The starting design was an antibody Fv modelled against a DUF5655 domain-containing protein from Bacillales. It sat mainly on its light chain, with CDR-L1 and CDR-L2 against a target helix bearing both hydrophobic and acidic side chains. All structures and outcomes here are a model's predictions, plausible but untested by experiment.

Target: MKYSQREFSLELKELIKDTEQSFCAYNKVLLNEYGSIFTNINKKLVLELKKLGKDPFEPNFYSFVSVEIELDKITKVKIEVPIWKTKAYFKGIPLPQNIPGGQVFGKLITLEVAKDVMKEFIEDNSK

Starting design: VH: QVQLTESGPGLVAPSQSLSITCTVSGFSLTNYRVHWVRQPPGKGLEWLVVIESDGDKYYNSALKSRLSISKDNSKSQVFLKMNSLQTDDTAMYYCARNLYMDYWGQGTTLTVSS VL: DIELTQSPATLSVTPGDSVSLSCRASQSVRFRLHWYQQKSHESPRLLIKYIEIDESGIPSRFSGSGSGTDFTLSINSVETEDFGMYFCQQHYSPENTFGGGTKLEIK

Here is the predicted structure of the unmutated complex.
């Protein structure tokens, strides 16, 4: 779901936070369900919520779930599932930082899509 | 870093067989599946076959009787063979990796002509 | 097999227009639907995976949406480098399929 800067409200900020917290909880569910399966085949499942930036309404904020499977000490496979990501634009041109007259846009992941992607990735790599 | 490169004969006569090779670098064939996809001139993409990281294989059902795929993990190579070539098998042939084909080779052209 | 039908076959636009490209599956592919761009004389390039997850390095003007059988690739403010072919692909079945493609061309 895409959001323009005009839609950056306290309600949206709460939605982003609630979505991130839902994934923290879901990470624990997946680790409980699959963790021992990977340990039994000498692999390690690592699930982590990560954030780049402090304010979700500033440009270049990026929160995501990292789903990582350590196949051995050197080899890892992973997927990053974005939750909320912002970018700055001026007249449709992407910018590294916002400028006067520019706009910030955000994209929020669909919760059910993200959960299904995480589970599919884990199951594909559990065999 | 991650790279796939196709190599093949270029020109083949009808009724002959195609053998093309995908050479990969920057990843292991024991961790990633590899697909073959072709594109006739001016047309869309046609999926042909996949070889899974564990060696399992799945084929385009319309072409299965003419296709075979194998790999050599130690040489980082995937091999496609296609029998009984006809002129409508003329296409660009690509290899690509992963579920959602994140990396593609440059392709190799096959022309089937007498 | 699972058939993917893309529409329109050709979409003629002026740079700066916003557009939507459709992909319809003959049966549910759940979330296993991906989008590719192919410019003239180039290999396909992954744009969006799992309906709406942007591949790294893809401009944010591209976005995906949909569910089940109906999927959309949206391009907000088309740029001159965006012209080319767009394909959807599913891997819900072991036999993968591509849509027939949509050509995005300058008006």
């Amino acid at each position: 779901m895409k959001y323009s800067q005009r839609e950056f409200s306290l309600e949206l900020k709460e939605l982003i936070k609630d979505t991130e917290q839902s994934f923290c909880a879901y990470n624990k569910v997946l680790l409980n369900e699959y963790g021992s399966i990977f340990t039994n085949i000498n692999k390690k499942l690592v699930l982590e919520l990560k954030k780049l930036g402090k304010d979700p309404f500033e440009p270049n904020f990026y929160s995501f779930v990292s789903v990582e499977i350590e196949l051995d000490k050197i080899t890892k496979v992973k997927i990053e599932v974005p939750i909320w990501k912002t970018k700055a634009y001026f007249k449709g041109i992407p910018l590294p930082q916002n400028i006067p007259g520019g706009q910030v846009f955000g994209k929020l992941i669909t919760l059910e899509v993200a959960k299904d992607v995480m589970k599919e990735f884990i199951e594909d790599n559990s065999k | 870093q991650v790279q796939l490169t196709e190599s093949g004969p270029g020109l083949v006569a009808p009724s002959q067989s195609l053998s093309i090779t995908c050479t990969v670098s920057g990843f292991s064939l024991t961790n990633y599946r590899v697909h073959w996809v072709r594109q006739p001139p001016g047309k869309g993409l046609e999926w042909l076959v996949v070889i899974e990281s564990d060696g399992d294989k799945y084929y385009n059902s319309a072409l299965k009787s003419r296709l075979s795929i194998s790999k050599d993990n130690s040489k980082s190579q995937v091999f496609l063979k296609m029998n009984s070539l006809q002129t409508d098998d003329t296409a660009m042939y690509y290899c690509a990796r992963n579920l959602y084909m994140d990396y593609w080779g440059q392709g190799t052209t096959l022309t089937v002509s007498s | 097999d699972i058939e993917l039908t893309q529409s329109p076959a050709t979409l003629s636009v002026t740079p700066g227009d916003s557009v939507s490209l459709s992909c319809r599956a003959s049966q549910s592919v759940r979330f296993r639907l991906h989008w590719y761009q192919q410019k003239s004389h180039e290999s396909p390039r992954l744009l969006i995976k799992y309906i709406e997850i942007d591949e790294s390095g893809i401009p944010s003007r591209f976005s995906g949406s949909g569910s089940g059988t109906d999927f959309t690739l949206s391009i907000n403010s088309v740029e001159t480098e965006d012209f080319g072919m767009y394909f959807c692909q599913q891997h819900y079945s072991p036999e993968n399929t591509f849509g027939g493609g949509t050509k995005l061309e300058i008006k």

Numbering is sequential along each chain; binder residues are marked VH or VL, and unmarked residues are the target's. Initially, VL Phe31, Tyr50 and Ile53 covered Val113 and Val117 between them, while VL Arg30, Arg32 and Asp54 formed salt bridges with Asp116, Glu120 and Lys107, respectively. VH Asn31 rested on Leu71, and VH Leu99 on Asp124.

The first mutant, VH L99G with VL D54S, was predicted to weaken binding. Leucine in CDR-H3 had packed against Asp124, and aspartate in CDR-L2 had paired with Lys107. Glycine removed the side chain and serine the charge, but without a reliable pose neither could be singled out. The starting sequence remained the working design.

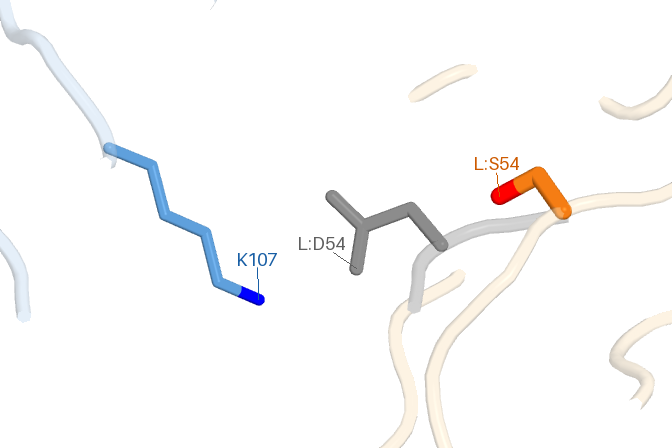
VL D54S beside target Lys107, with the old side chain gray, the new one orange and target residues blue. Here and below, any dashes link polar atoms that lie close in one sampled model; only those that persist from model to model count as bonds in the text.

With VL Y50V, predicted affinity decreased. This CDR-L2 tyrosine had lain against Val117 and Glu120, hydrogen bonding to the latter. The mutant could not be placed confidently, perhaps because valine has neither the reach nor the hydroxyl, and it was dropped.

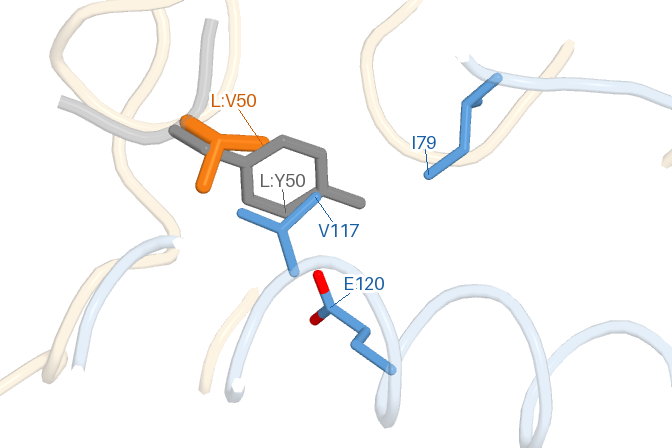
VL Y50V with target Ile79, Val117 and Glu120.

VL I51A was predicted to stabilize the complex. Neither side chain at this CDR-L2 position touched the target steadily, but the pose shifted. VH Tyr32 reached Thr75, VL Phe31 reached Val117, and VL Arg30 replaced VL Arg32 as the salt-bridge partner of Glu120, while VL Glu52 lost backbone-mediated hydrogen bonds to Lys107 and Thr110. The benefit was presumably indirect, through how the loop settled. This became the working design.

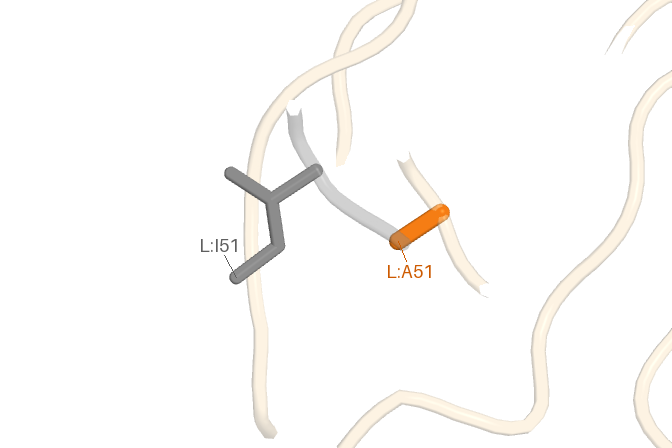
VL I51A, with no target residue near enough to draw.

Combining VL K49D and Y50E was predicted to destabilize the complex severely. The framework lysine had only grazed Lys78 and Ile79, but VL Tyr50 by now lay among Ile79, Val117, Glu120 and Phe121 and hydrogen bonded to Asp124. No dependable pose emerged. Carboxylates would probably suit this hydrophobic, acid-rimmed patch poorly, and the pair was discarded.

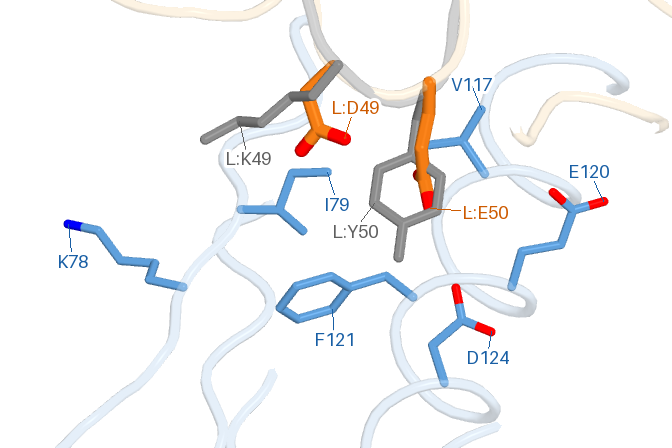
VL K49D and Y50E laid onto the earlier pose, with target Lys78, Ile79, Val117, Glu120, Phe121 and Asp124.

The VH Y32N mutant was expected to be a weaker binder. The CDR-H1 tyrosine had packed on the strand residues Thr75 and Val77, whereas asparagine made no lasting contact, and VL Ile53 also left Val117. A small polar amide seemed unable to cover this surface, so tyrosine stayed.

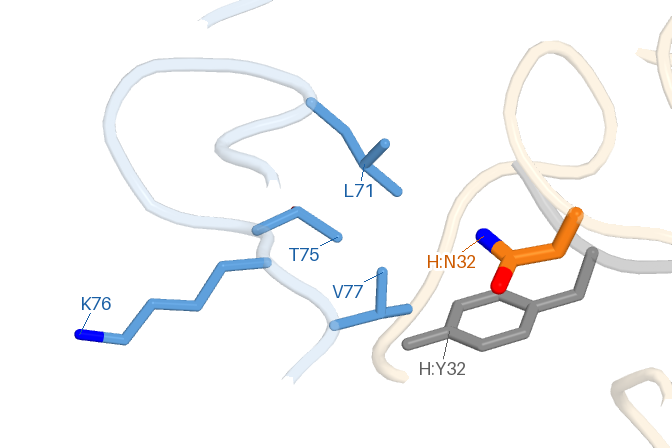
VH Y32N with target Leu71, Thr75, Lys76 and Val77.

Predicted affinity increased with VH L99H. Histidine kept leucine's packing against Asp124 and added a hydrogen bond to that residue's backbone. A side chain able to do both plausibly suited this polar spot better, and it joined the working design.

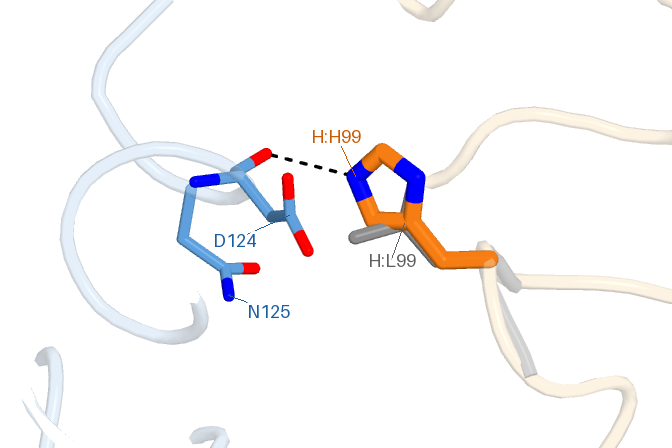
VH L99H with target Asp124 and Asn125.

VL F31G together with VL H91N left predicted affinity essentially unchanged. In CDR-L1, glycine gave up phenylalanine's packing on Val113, Asp116, Val117 and Glu120 but kept its backbone hydrogen bond to Glu120. In CDR-L3, asparagine preserved histidine's hydrogen bond to Asp124 without the packing. VL Tyr50 also stopped packing there, though new hydrogen bonds to Asp124 from VH Arg33 and His99 may have compensated. Neither substitution was kept.

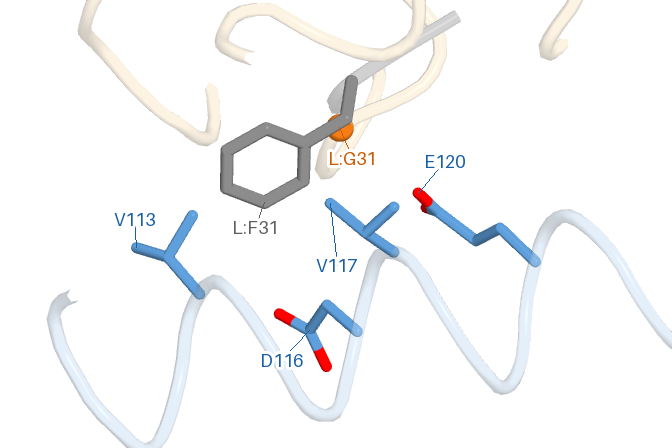
VL F31G with target Val113, Asp116, Val117 and Glu120.

VL I53M was likewise predicted to leave binding about the same. This CDR-L2 side chain traded Ile79 and Val117 for Ile109 and Val113 as the pose moved. Gains included a salt bridge from VH Arg33 to Asp124, but VH Asn31 lost Asp72, and VH Tyr32 lost Leu71 and Thr75. One hydrophobic fit had apparently replaced another, and isoleucine was retained.

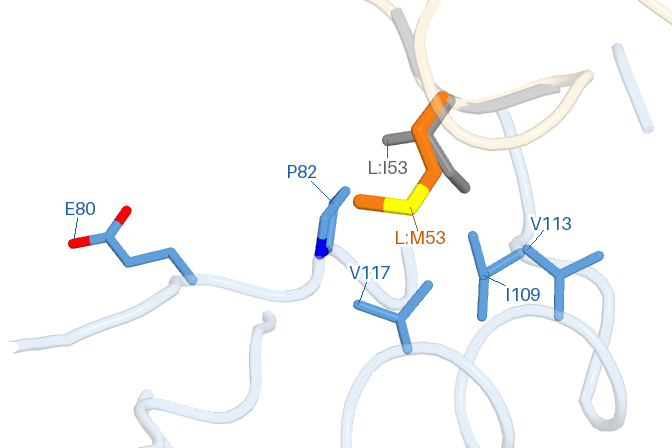
VL I53M with target Glu80, Pro82, Ile109, Val113 and Val117, the old binder laid onto the new pose.

The pairing of VL F31H and Y92G was predicted to strengthen binding. Histidine still covered Val113, Asp116 and Val117 and kept the backbone bond to Glu120, while swapping packing on that glutamate for a side-chain hydrogen bond. VL position 92, in CDR-L3, had no persistent contact before or after. A polar ring is reasonable beside an acid, but an indirect effect of the glycine could not be excluded. Both entered the working design.

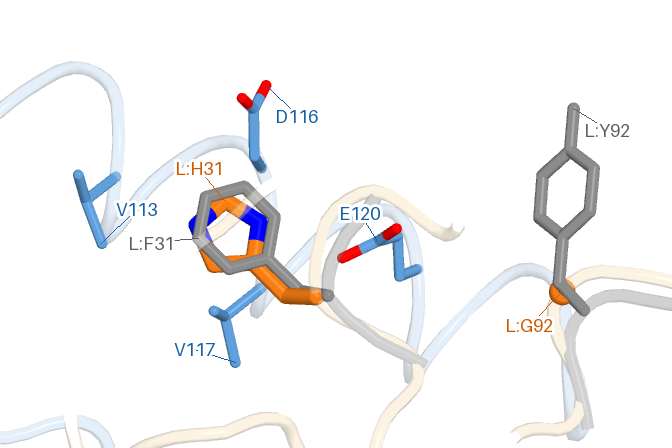
VL F31H and Y92G with target Val113, Asp116, Val117 and Glu120.

VH S53T plus VL H31Y made no appreciable difference to predicted affinity. The CDR-H2 serine had merely brushed Lys127, and threonine found no steady partner. Tyrosine exchanged histidine's side-chain bond to Glu120 for packing, kept the backbone bond, and VL Arg32 gained contact with Asp124. VL position 31 looked fairly tolerant; the working design stood.

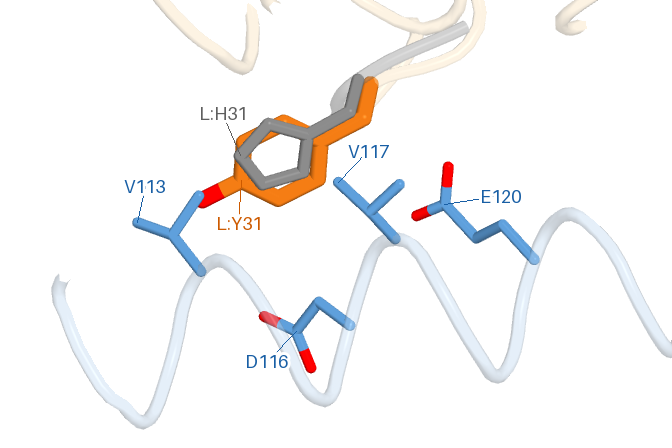
VL H31Y with target Val113, Asp116, Val117 and Glu120.

A mutant carrying VH R33Y and VL I53K was expected to be a much weaker binder. The CDR-H1 arginine had hydrogen bonded to the Asp124 backbone, and the isoleucine had nestled against Ile79 and Val117. Putting charge into that hydrophobic site could have been costly, as could losing arginine near an acid, but the pose was too uncertain to tell. Both were rejected.

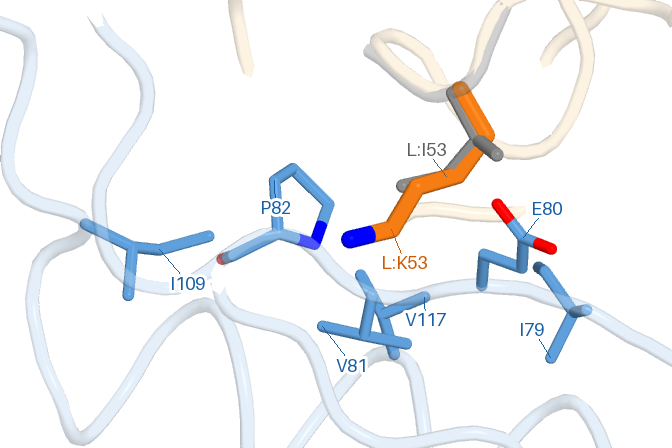
VL I53K laid onto the earlier pose, with target Ile79, Glu80, Val81, Pro82, Ile109 and Val117.

VH Y32K with VL D54E was predicted to destabilize the complex. Lysine abandoned tyrosine's packing on Leu71 and Thr75 and only skimmed Phe121. Glutamate formed a salt bridge with Lys107, where aspartate had just grazed Lys85, but VL His31 lost its hydrogen bonds to Glu120 and VL Arg30 its packing there. The new ion pair apparently did not offset these losses, and the mutant was set aside.

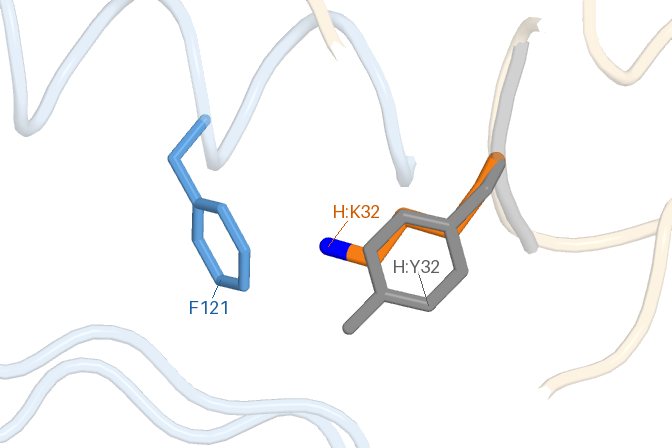
VH Y32K with target Phe121, the old binder laid onto the new pose.

Predicted affinity decreased for VH Y32Q with VL Y50Q. The VH glutamine lost Leu71 and Thr75. The VL glutamine held only Val117, giving up Ile79, Glu120, Phe121 and the hydrogen bond to Asp124. Flexible amides seemed poor stand-ins for rings, consistent with the earlier single substitutions at each site, so both tyrosines remained.

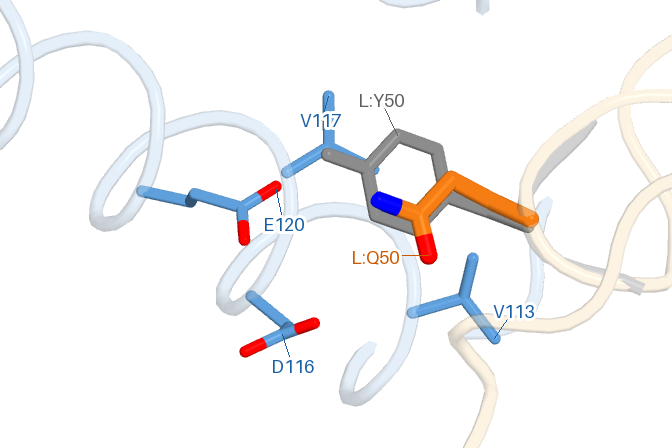
VL Y50Q with target Val113, Asp116, Val117 and Glu120, the old binder laid onto the new pose.

VH Y32F combined with VL R30G was expected to give a stronger binder. Phenylalanine held Leu71 and Thr75 and added Val77, suggesting that the hydroxyl was dispensable. Glycine in CDR-L1 surrendered arginine's packing and salt bridge with Glu120, and VL His31 lost its side-chain bond there. However, VL Arg32 gained packing on Asp124, and VL Ile53 on Val81. The credit could not be divided, and both substitutions passed into the working design.

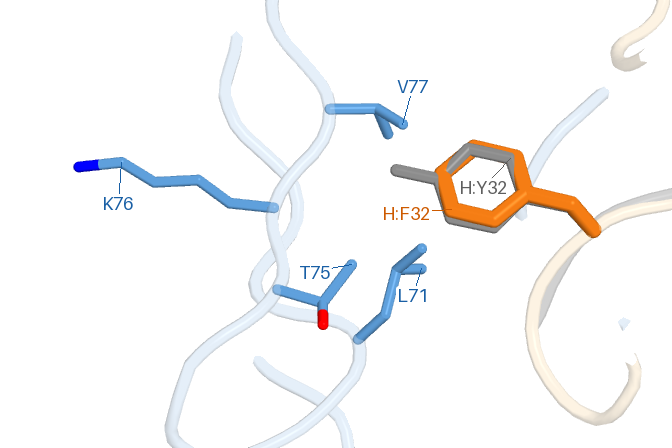
VH Y32F with target Leu71, Thr75, Lys76 and Val77.

On its own, VL R32H was predicted to weaken binding. This CDR-L1 arginine had packed on Glu120 and Asp124 and formed salt bridges with Glu123 and Asp124. Histidine managed packing on Glu120 and a hydrogen bond to Asp124, while VL His31 regained its bond to Glu120. The acidic cluster probably favored a long, positively charged side chain, and arginine was kept.

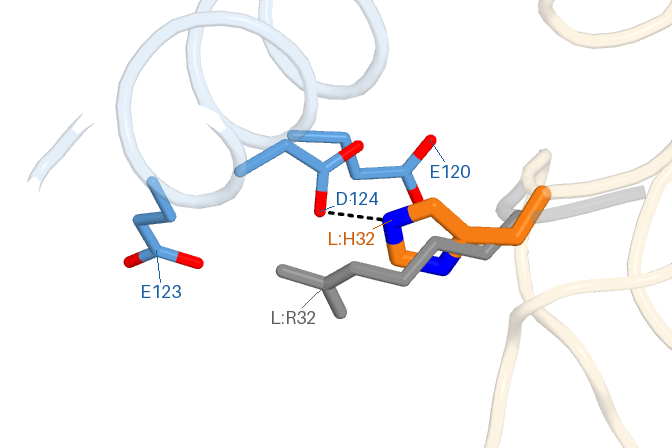
VL R32H with target Glu120, Glu123 and Asp124.

With VL V29K and Y50T, predicted affinity decreased sharply. The CDR-L1 valine had been at the fringe of Glu120, and lysine made no consistent contact. Threonine touched only Val117, losing tyrosine's hold on Glu120, Phe121 and Asp124, and VL Arg32 stopped packing on Asp124. The missing ring was the likelier cause, although lysine might also have disturbed its loop. Neither was adopted.

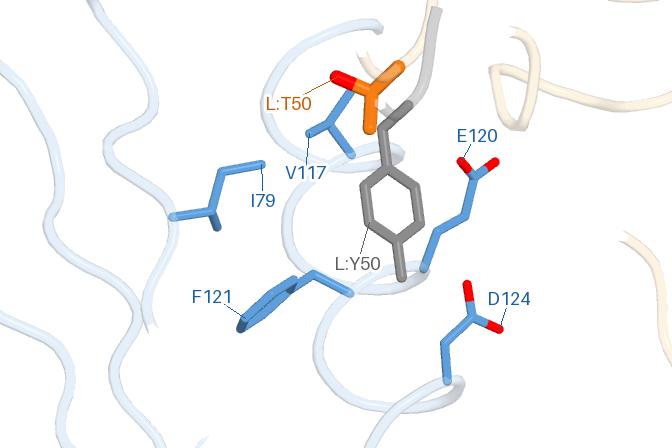
VL Y50T with target Ile79, Val117, Glu120, Phe121 and Asp124.

VH R33D with VL R32Y was predicted to weaken binding greatly. Tyrosine packed on Glu120 but lost the salt bridges to Glu123 and Asp124. Aspartate had no stable contact where VH Arg33 had lightly touched Asp124, and VH His99 lost its bond to the Asp124 backbone. Removing positive charge and adding negative charge probably clashed with this acidic surface, so the working design was unchanged.

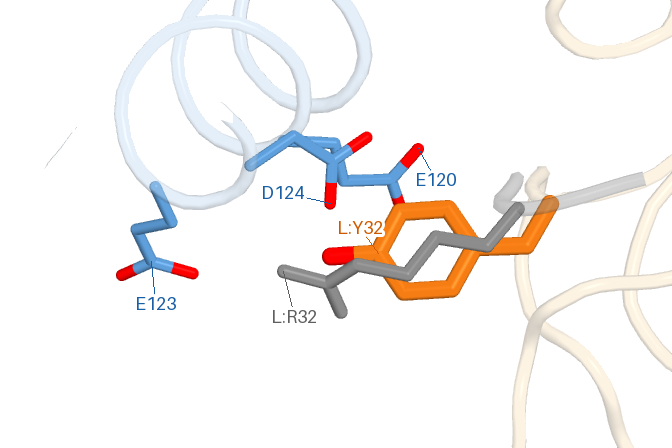
VL R32Y with target Glu120, Glu123 and Asp124.

The best design overall carried VH Y32F and L99H with VL R30G, F31H, I51A and Y92G. It had a confidently modelled interface and was expected to be a much stronger binder than the starting design.

Final design: VH: QVQLTESGPGLVAPSQSLSITCTVSGFSLTNFRVHWVRQPPGKGLEWLVVIESDGDKYYNSALKSRLSISKDNSKSQVFLKMNSLQTDDTAMYYCARNHYMDYWGQGTTLTVSS VL: DIELTQSPATLSVTPGDSVSLSCRASQSVGHRLHWYQQKSHESPRLLIKYAEIDESGIPSRFSGSGSGTDFTLSINSVETEDFGMYFCQQHGSPENTFGGGTKLEIK

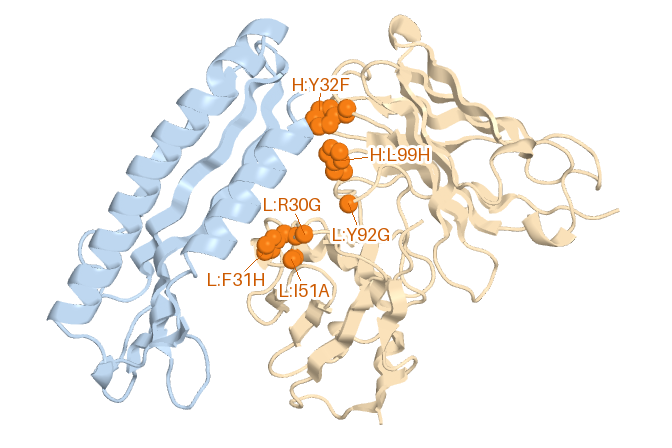
The final complex, with the target pale blue, the binder pale orange and side chains differing from the start as orange spheres.

For this target, the predictions favored aromatic cover for the hydrophobic patches and cationic or hydrogen-bonding groups for the helix's acids. VL Tyr50 served both needs, lying across Val117 and Phe121 while bonding to Asp124, and every mutant replacing it fared worse. VH position 32 favored a ring against Leu71, Thr75 and Val77, and VL position 53 accepted hydrophobic isoleucine or methionine. The acids Glu123 and Asp124 were best met by arginine at VL 32, with VH His99 and VL His91 also hydrogen bonding to Asp124. VL position 31 was more flexible, its backbone bond to Glu120 surviving each substitution there, and a small alanine at VL 51 helped without touching the target.

The predictions argued against small or flexible polar replacements for the rings at VL 50 and VH 32, and against losing the charge at VL 32. On the less direct evidence of paired substitutions, they also disfavored lysine at VL 53 and acids at VL 49, VL 50 or VH 33.